A glutamate paired with antibody arginines marks this site on an HMA domain-containing protein from Phycisphaerae. Around it, the target's strands and loops present a mixture of acidic, basic, polar and hydrophobic side chains. The binder is an antibody Fv.

Target sequence: MERGPLIQVLEEMVGSTKELDLHMTGASETVELRNVEKVEALISQHGIRVTTKQNVIYIDASHVSMAWQTRL

Starting design: VH: QVQLVQSGAEVKKPGASVKVSCKAFGYIFLFFPVHWVRQAPGQGLEWVGWINPIDGDTNYAQKFQGRVTMTRDTSISTAYMELSRLRSDDTAVYYCARLRGIGGRLDIWGQGTMVTVSS VL: DIQMTQSPSSVSASVGDRVTIACRASESIDDDLNWYQQRPGKAPQLLIYAASRLQSGVPSRFSGSGSGTDFTLTINSLQPEDFATYYCQQSYTGRYTFGGGTKLEIK

Co-folded model of the target and the binder:
């Protein structure tokens, strides 16, 4: 998935209760995102750091095959 | 099958250190932080801390700060917790557990590792 | 840190009963509250997350409710396998805390 569109979706989640499921290439289980507080593009071409209330998650956008909004 | 498999029981003397391992199977280790939780005999659950497998970043409960070190080896999908300067009240079962993002829930737990600290 | 208070500390009930277990947070935690079951000699297992969501594979007789500071776990039609200790846990901060537990004994 292109990093720009994915960052746009993630930034819309900041300060909201929106939920996003990321289907990762080669994984049987999705990466779940909620309570997003901050989204940062990394220096790498595809890297994103997502800060939530509970944790920090690092995403390689090139390994995201689908992003599904499970709660708007 | 998704599971976490921990190293075997340990018997230690006061002042020693212990290192417990937690190996992940059936899922991509890098995608999910690992938490550590302990339980003294007959007592409740006590959070020890977590590690992010991508960058090795950690967060420890205040009471363990300075005595606990969490590490990982991403090449073998394994998280570690080391507790130093052991004392008798560190006797507990130590669990590792996997974080999921919604609810910040711990959805898969290891079988537990009994650590006994006795003179 | 956020303190989690469970009540009662123990409860005795019969098969088929409805049992309610309470959990209170020392400050608002929105819906960032999870429930775990621990059978004797076993690791904890997730039952309910985000206050009211049922974990996959958990029987529908389990339900959770609440938000803010006051939360409940309800077991409808209690079964013999429900003999266990139940823990609530907040995930509102990066520093998790558990309630003291509620031991459910079946008469």
């Amino acid at each position: 998935m292109e990093r720009g569109p994915l960052i746009q979706v993630l930034e819309e989640m900041v300060g909201s209760t929106k939920e996003l499921d990321l289907h990762m290439t080669g994984a049987s289980e999705t990466v779940e995102l909620r309570n997003v507080e901050k989204v940062e593009a990394l220096i790498s071409q595809h890297g994103i750091r997502v800060t939530t209330k509970q944790n920090v998650i690092y995403i390689d956008a090139s390994h995201v095959s689908m992003a599904w909004q499970t709660r708007l | 099958q998704v599971q976490l498999v921990q190293s075997g029981a340990e018997v230690k003397k006061p002042g020693a250190s212990v290192k417990v391992s937690c190996k992940a199977f059936g899922y991509i280790f890098l995608f999910f932080p690992v938490h550590w939780v302990r339980q003294a005999p007959g007592q409740g659950l006590e959070w020890v801390g977590w590690i992010n497998p991508i960058d090795g970043d950690t967060n420890y409960a205040q009471k363990f700060q300075g005595r606990v070190t969490m590490t990982r080896d991403t090449s073998i999908s394994t998280a570690y917790m080391e507790l130093s300067r052991l004392r008798s009240d560190d006797t507990a079962v130590y669990y590792c557990a996997r974080l999921r993002g919604i609810g910040g829930r711990l959805d898969i737990w290891g079988q537990g590792t009994m650590v006994t600290v006795s003179s | 840190d956020i303190q989690m208070t469970q009540s009662p500390s123990s409860v005795s009930a019969s098969v088929g009963d409805r049992v309610t277990i309470a959990c209170r947070a020392s400050e608002s935690i929105d819906d960032d509250l999870n429930w775990y079951q621990q059978r004797p000699g076993k690791a904890p297992q997730l039952l309910i997350y985000a206050a009211s969501r049922l974990q996959s594979g958990v029987p529908s007789r389990f339900s959770g409710s609440g938000s803010g500071t006051d939360f409940t776990l309800t077991i409808n039609s209690l079964q013999p396998e429900d003999f266990a200790t139940y823990y609530c846990q907040q995930s509102y901060t990066g520093r998790y805390t558990f309630g003291g537990g509620t031991k459910l004994e079946i008469k």

Every complex described here is a computed model, and every outcome is a prediction, not a measurement. Residues are numbered sequentially along each chain, without an antibody numbering scheme. Each step makes one or more swaps in the parent, meaning the best design so far.

## Step 1: light-chain position 50

Does light-chain A50D damage binding to the target? It does; predicted binding suffers badly. Ala50 in CDR-L2 only grazes the target's Arg34. An aspartate might seem a natural partner for that arginine, but the variant cannot be placed reliably on the target. Perhaps a carboxylate here loses water without reaching a good salt bridge. Alanine stays.

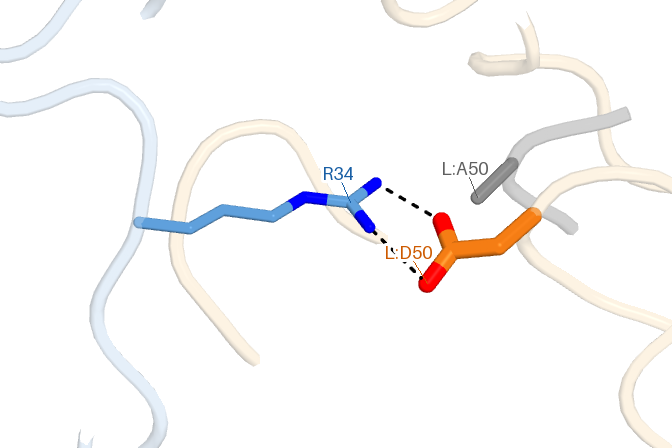
Light-chain A50D beside the target's Arg34, with the old side chain in gray, the new one in orange and the target in blue. These views use one predicted model apiece and draw its polar contacts as dashes; the discussion ignores those that don't recur across predictions.

## Step 2: light-chain position 94

How does the light-chain G94Y variant compare with the parent in affinity? It matches the parent closely in the prediction. Gly94 in CDR-L3 lies at the fringe of the target's Lys53 and Gln54, and the much larger tyrosine engages them no further. The swap is not kept.

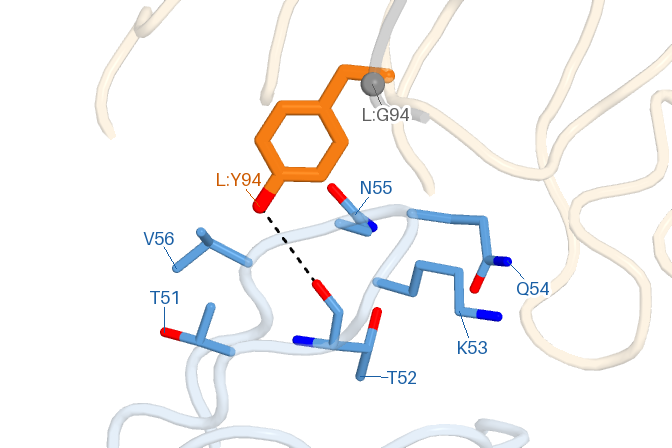
Light-chain G94Y with the target's stretch from Thr51 to Val56.

## Step 3: a position in each chain

How would binding shift if the binder took on heavy-chain R100Y/light-chain R53K? It is predicted to weaken sharply. Heavy-chain Arg100 in CDR-H3 forms salt bridges with the target's Glu29 and Glu32 and hydrogen-bonds to its Thr30 backbone. Light-chain Arg53 in CDR-L2 pairs with the target's Glu19.

The variant yields no trustworthy complex. Tyrosine removes a charge whereas lysine keeps one, making R100Y the likelier cause, but the swaps are not tested apart. Both are dropped.

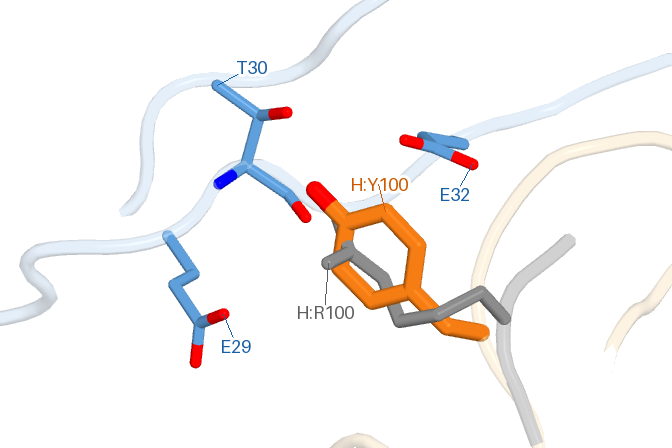
Heavy-chain R100Y, laid onto the parent's pose, with the target's Glu29, Thr30 and Glu32.

## Step 4: heavy-chain positions 31 and 54

Could heavy-chain F31Y/I54Y cost the binder some of its grip? No, the modelled grip tightens. In CDR-H1, Phe31 rests against the target's Met24, Ala27 and Val31, and tyrosine keeps the Met24 and Val31 contacts. In CDR-H2, Tyr54 takes over from isoleucine against the target's Tyr58, where a ring may suit another ring. This step alone cannot divide the credit. Both swaps pass into the new parent.

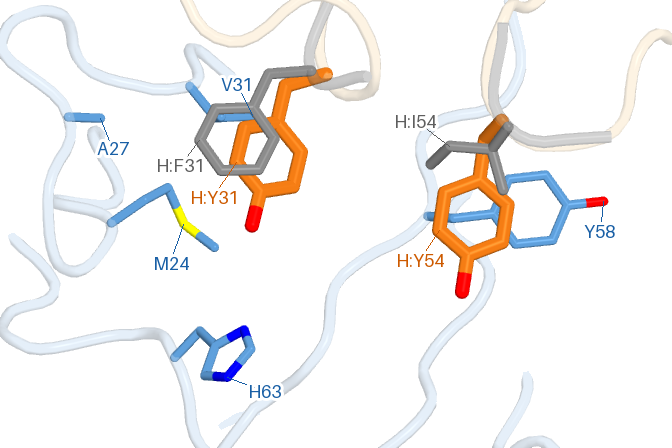
Heavy-chain F31Y/I54Y with the target's Met24, Ala27, Val31, Tyr58 and His63.

## Step 5: heavy-chain position 31

How would you describe the impact of heavy-chain Y31I on binding? Negligible, by prediction. Isoleucine covers the target's Met24 and Val31 as tyrosine does, suggesting that this hydrophobic patch needs no ring. Heavy-chain Trp50 loses contact with the target's Asn55, and the heavy-chain Ile102 backbone loses its hydrogen bond to the target's Glu32, at no apparent net cost. Tyrosine remains.

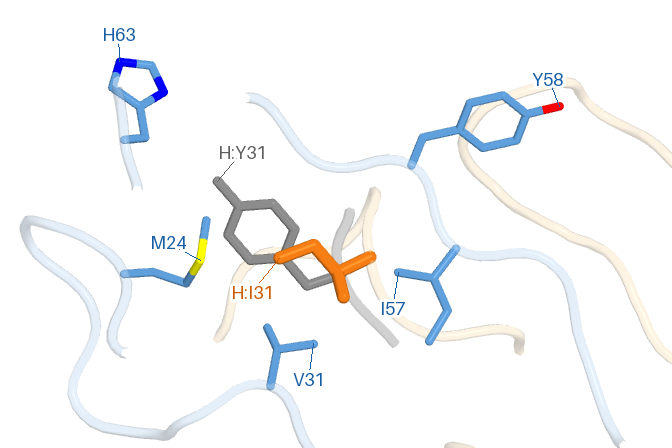
Heavy-chain Y31I with the target's Met24, Val31, Ile57, Tyr58 and His63.

## Step 6: light-chain position 96

Does light-chain Y96F harm binding? It doesn't; computed binding is stable. Tyr96 in CDR-L3 lies against the target's Gln54, while phenylalanine only brushes it. The hydroxyl seems to add little in this parent, which goes forward unchanged.

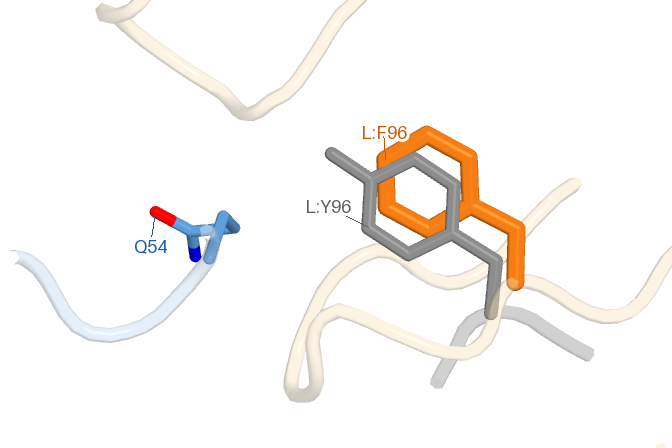
Light-chain Y96F beside the target's Gln54.

## Step 7: heavy-chain position 105

How does heavy-chain R105L measure up to the parent in affinity? It is predicted to fall far short. Arg105 in CDR-H3 forms a salt bridge with the target's Glu32. Leucine offers that carboxylate neither charge nor hydrogen bonds, which probably explains why no convincing binding mode emerges. Arginine stays.

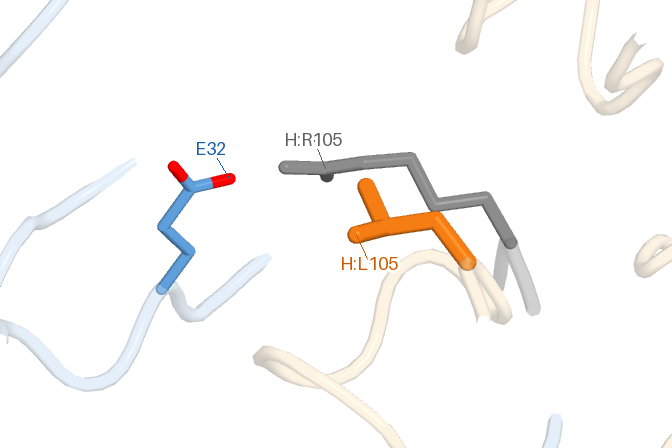
Heavy-chain R105L beside the target's Glu32.

## Step 8: heavy-chain position 54

How would binding change with heavy-chain Y54F? It would probably not shift, according to the model. Phenylalanine sits against the target's Tyr58 just as tyrosine does, so the contact appears to depend on the ring more than the hydroxyl. The parent keeps tyrosine.

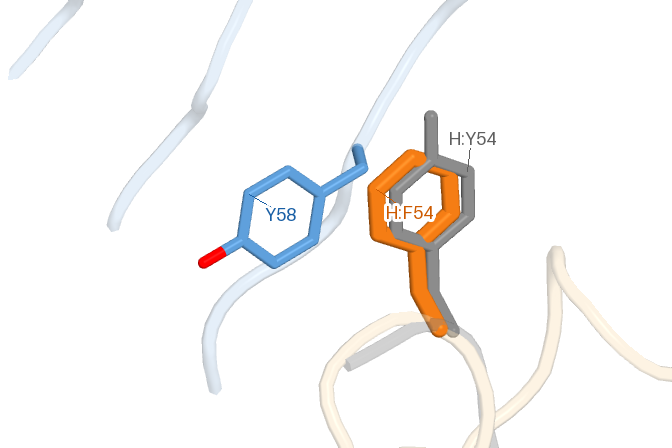
Heavy-chain Y54F next to the target's Tyr58.

## Step 9: heavy-chain positions 100 and 104

Could heavy-chain R100N/G104L loosen the binder's hold? Yes, the predicted hold loosens greatly, leaving no dependable complex. Asparagine is neutral and too short to replace arginine's salt bridges with the target's Glu29 and Glu32. Leucine also adds bulk to CDR-H3, where Gly104 skims the target's Gln54. Either swap could hurt, though the loss of heavy-chain Arg100 is the common thread with step 3. Neither is kept.

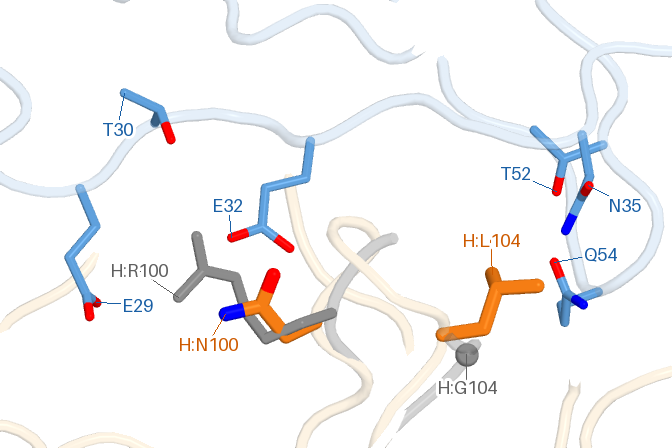
Heavy-chain R100N/G104L, laid onto the parent's pose, with the target's Glu29, Thr30, Glu32, Asn35, Thr52 and Gln54.

## Step 10: heavy-chain position 101

What is the impact of heavy-chain G101T on binding? Positive, the prediction says. Gly101 in CDR-H3 hardly reaches the target's Glu32. Threonine nestles against the target's Glu32, Thr52 and Asn55, hydrogen-bonding to the Glu32 backbone and to Asn55. Its methyl and hydroxyl groups plausibly fill unused space while satisfying polar neighbours.

Elsewhere, heavy-chain Val2 meets the target's Glu29 and light-chain Asp32 gains a hydrogen bond to the target's Gln54, while heavy-chain Pro33 and Trp50 give up their packing against the target's Asn55. This variant becomes the parent.

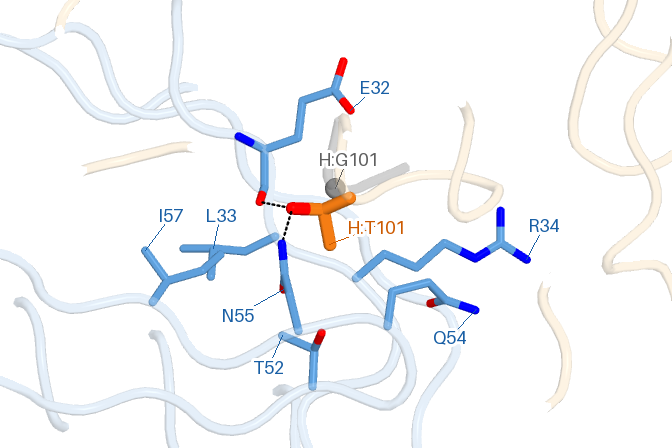
Heavy-chain G101T among target residues including Glu32, Thr52 and Asn55.

## Step 11: heavy-chain positions 52 and 103

Does heavy-chain N52H/G103A damage binding? It does; modelled binding suffers. In CDR-H2, histidine preserves the hydrogen bond from Asn52 to the target's Val56 backbone. In CDR-H3, alanine stays as marginal to the target's Gln54 as glycine. Heavy-chain Pro33 even regains its packing against the target's Asn55, so the contacts do not explain the decline. The parent stands.

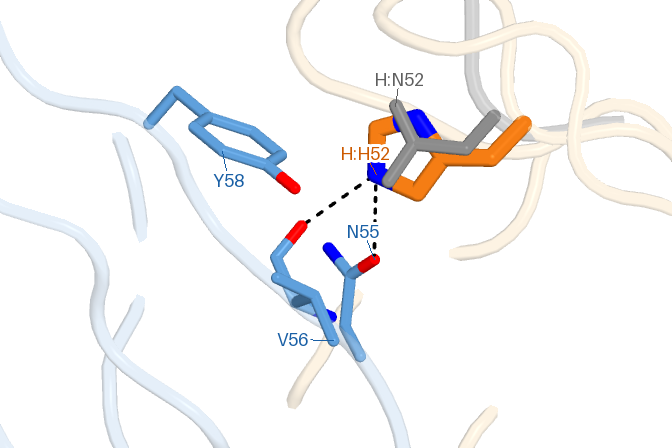
Heavy-chain N52H with the target's Asn55, Val56 and Tyr58.

## Step 12: heavy-chain position 102

How does the affinity of heavy-chain I102D compare with the parent's? It is computed to fall far below it. Ile102 in CDR-H3 lies across the target's Glu19, Glu32 and Arg34, and its backbone hydrogen-bonds to Glu32. Aspartate gains a salt bridge with Arg34 but loses that hydrogen bond and the Glu19 contact, and puts a negative charge beside Glu32. Heavy-chain Val2 also leaves the target's Glu29. Repulsion and lost packing probably outweigh the new bridge, and isoleucine stays.

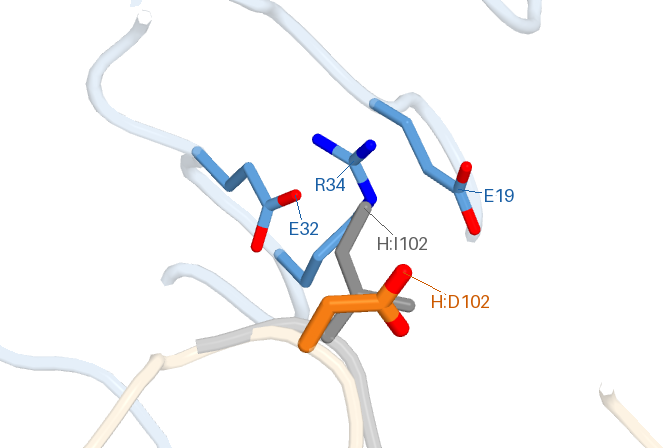
Heavy-chain I102D with the target's Glu19, Glu32 and Arg34.

## Step 13: heavy-chain positions 54 and 102

How would binding shift if the binder took on heavy-chain Y54I/I102N? It is expected to weaken severely. One swap removes the ring facing the target's Tyr58, and the other puts a polar amide where isoleucine spans the target's Glu19, Glu32 and Arg34. With no reliable structure for the variant, the blame cannot be divided here. Both swaps are discarded.

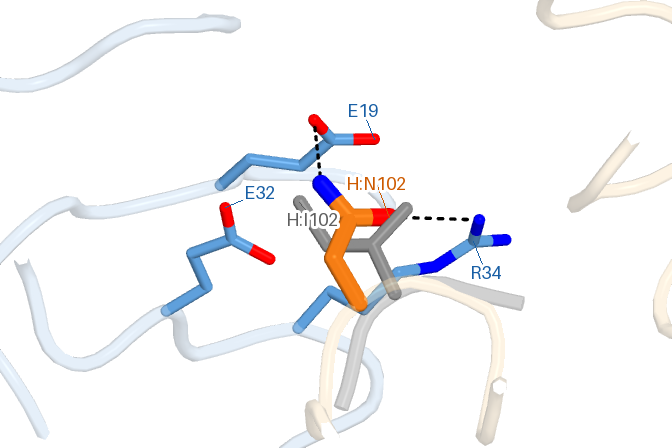
Heavy-chain I102N with the target's Glu19, Glu32 and Arg34.

## Step 14: heavy-chain position 54

Could heavy-chain Y54I alone cost the binder some grip? Yes, the predicted grip loosens greatly. Isoleucine still touches the target's Tyr58, but heavy-chain Val2 parts from the target's Glu29, and light-chain Asp32 loses its hydrogen bond to the target's Gln54.

Since phenylalanine is tolerated here, a flat aromatic face seems to be what matters. This supports a role for I54Y in step 4, and means that step 13 says little about I102N itself. Tyrosine is retained.

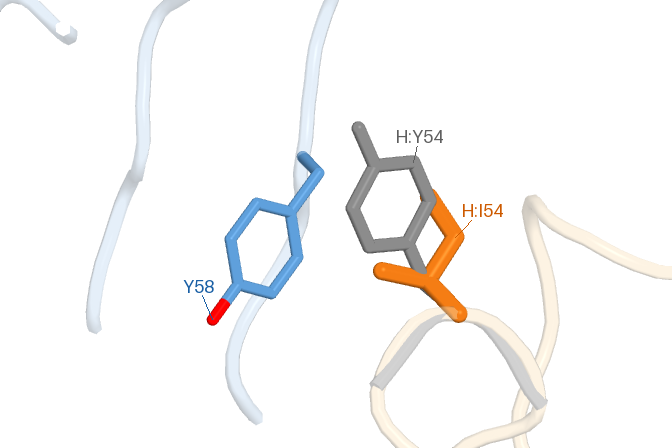
Heavy-chain Y54I beside the target's Tyr58.

## Step 15: heavy-chain position 98

How would you describe the effect of heavy-chain R98N on binding? Strongly negative, by prediction. Arg98, at the base of CDR-H3, forms a salt bridge with the target's Glu29, which also lies near heavy-chain Asp107. Asparagine would remove the bridge and may leave those acids repelling each other, although the variant's placement is too uncertain to tell. Arginine stays.

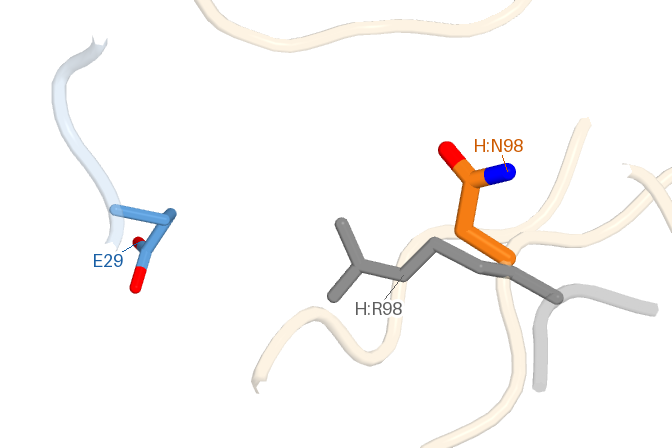
Heavy-chain R98N beside the target's Glu29.

## Step 16: heavy-chain position 31

Does heavy-chain Y31F impair binding? It does; predicted binding declines. Both rings rest on the target's Met24 and Val31, and the visible loss lies elsewhere, between heavy-chain Val2 and the target's Glu29. The missing hydroxyl is an incomplete explanation, because isoleucine also lacks it and holds level in step 5, albeit in an earlier parent. The local contacts leave this unresolved, and tyrosine remains.

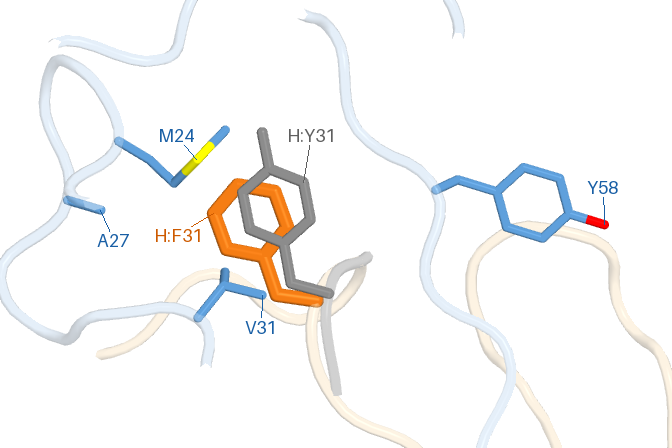
Heavy-chain Y31F with the target's Met24, Ala27, Val31 and Tyr58.

## Step 17: heavy-chain position 33

How does heavy-chain P33N compare with the parent in affinity? It outperforms the parent in the prediction. At this CDR-H1 position, proline and asparagine alike only graze the target's Asn55, and light-chain Asp32 loses its hydrogen bond to the target's Gln54. The contacts therefore do not account for the gain, though replacing a rigid proline might let the loop settle differently. The swap is carried forward.

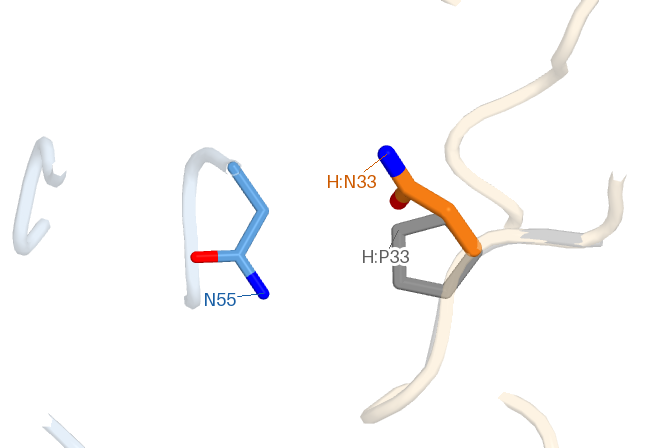
Heavy-chain P33N beside the target's Asn55.

## Step 18: light-chain position 91

How would binding shift with light-chain S91K? It is predicted to stay about the same. Ser91 in CDR-L3 hydrogen-bonds through its backbone to the target's Gln54. Lysine instead leans on Gln54 and bonds to the target's Lys53 backbone, while light-chain Tyr92 loses its contact with that Lys53. The exchanges appear to cancel, and serine is kept.

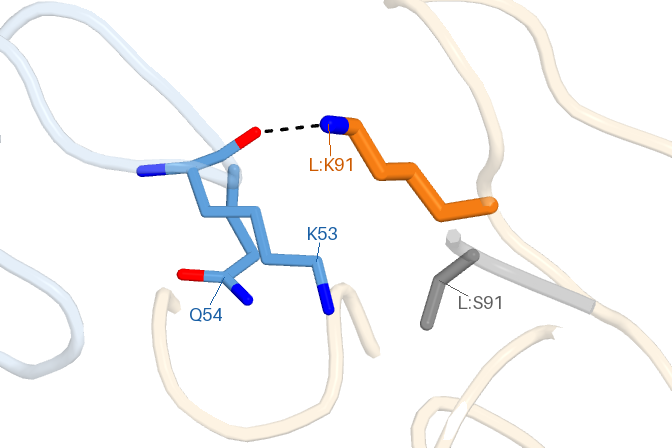
Light-chain S91K with the target's Lys53 and Gln54.

## The resulting design

The best design overall comes from step 17. It carries heavy-chain F31Y/P33N/I54Y/G101T with an unchanged light chain, and its predicted binding is far better than that of the start.

Final design: VH: QVQLVQSGAEVKKPGASVKVSCKAFGYIFLYFNVHWVRQAPGQGLEWVGWINPYDGDTNYAQKFQGRVTMTRDTSISTAYMELSRLRSDDTAVYYCARLRTIGGRLDIWGQGTMVTVSS VL: DIQMTQSPSSVSASVGDRVTIACRASESIDDDLNWYQQRPGKAPQLLIYAASRLQSGVPSRFSGSGSGTDFTLTINSLQPEDFATYYCQQSYTGRYTFGGGTKLEIK

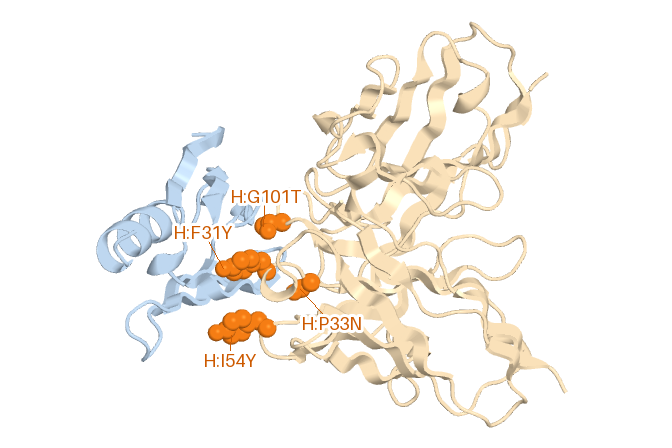
The whole final complex, with the target in pale blue, the binder in pale orange and the side chains that differ from the start as orange spheres.

## What this target wants

The predictions favor a positively charged CDR-H3 facing the target's Glu29 and Glu32. Heavy-chain Arg98 and Arg105 each matter individually, and Arg100 probably does too, though it is only replaced alongside other swaps. In the same loop, they favor a small hydrogen-bonding threonine at 101 and a hydrophobic isoleucine at 102.

Elsewhere in the heavy chain, the models prefer an aromatic ring at 54 against the target's Tyr58. They also favor tyrosine at 31 over the target's Met24 and Val31, with isoleucine a possible substitute, and asparagine over proline at 33, for unclear reasons. The light-chain swaps at 91, 94 and 96, near the target's Lys53 and Gln54, make little predicted difference.

The predictions argue against neutralizing the CDR-H3 arginines, against isoleucine at heavy-chain 54 or phenylalanine at heavy-chain 31, and against the heavy-chain N52H/G103A pair. They also disfavor aspartate at heavy-chain 102 or light-chain 50, however inviting the target's nearby Arg34 may look.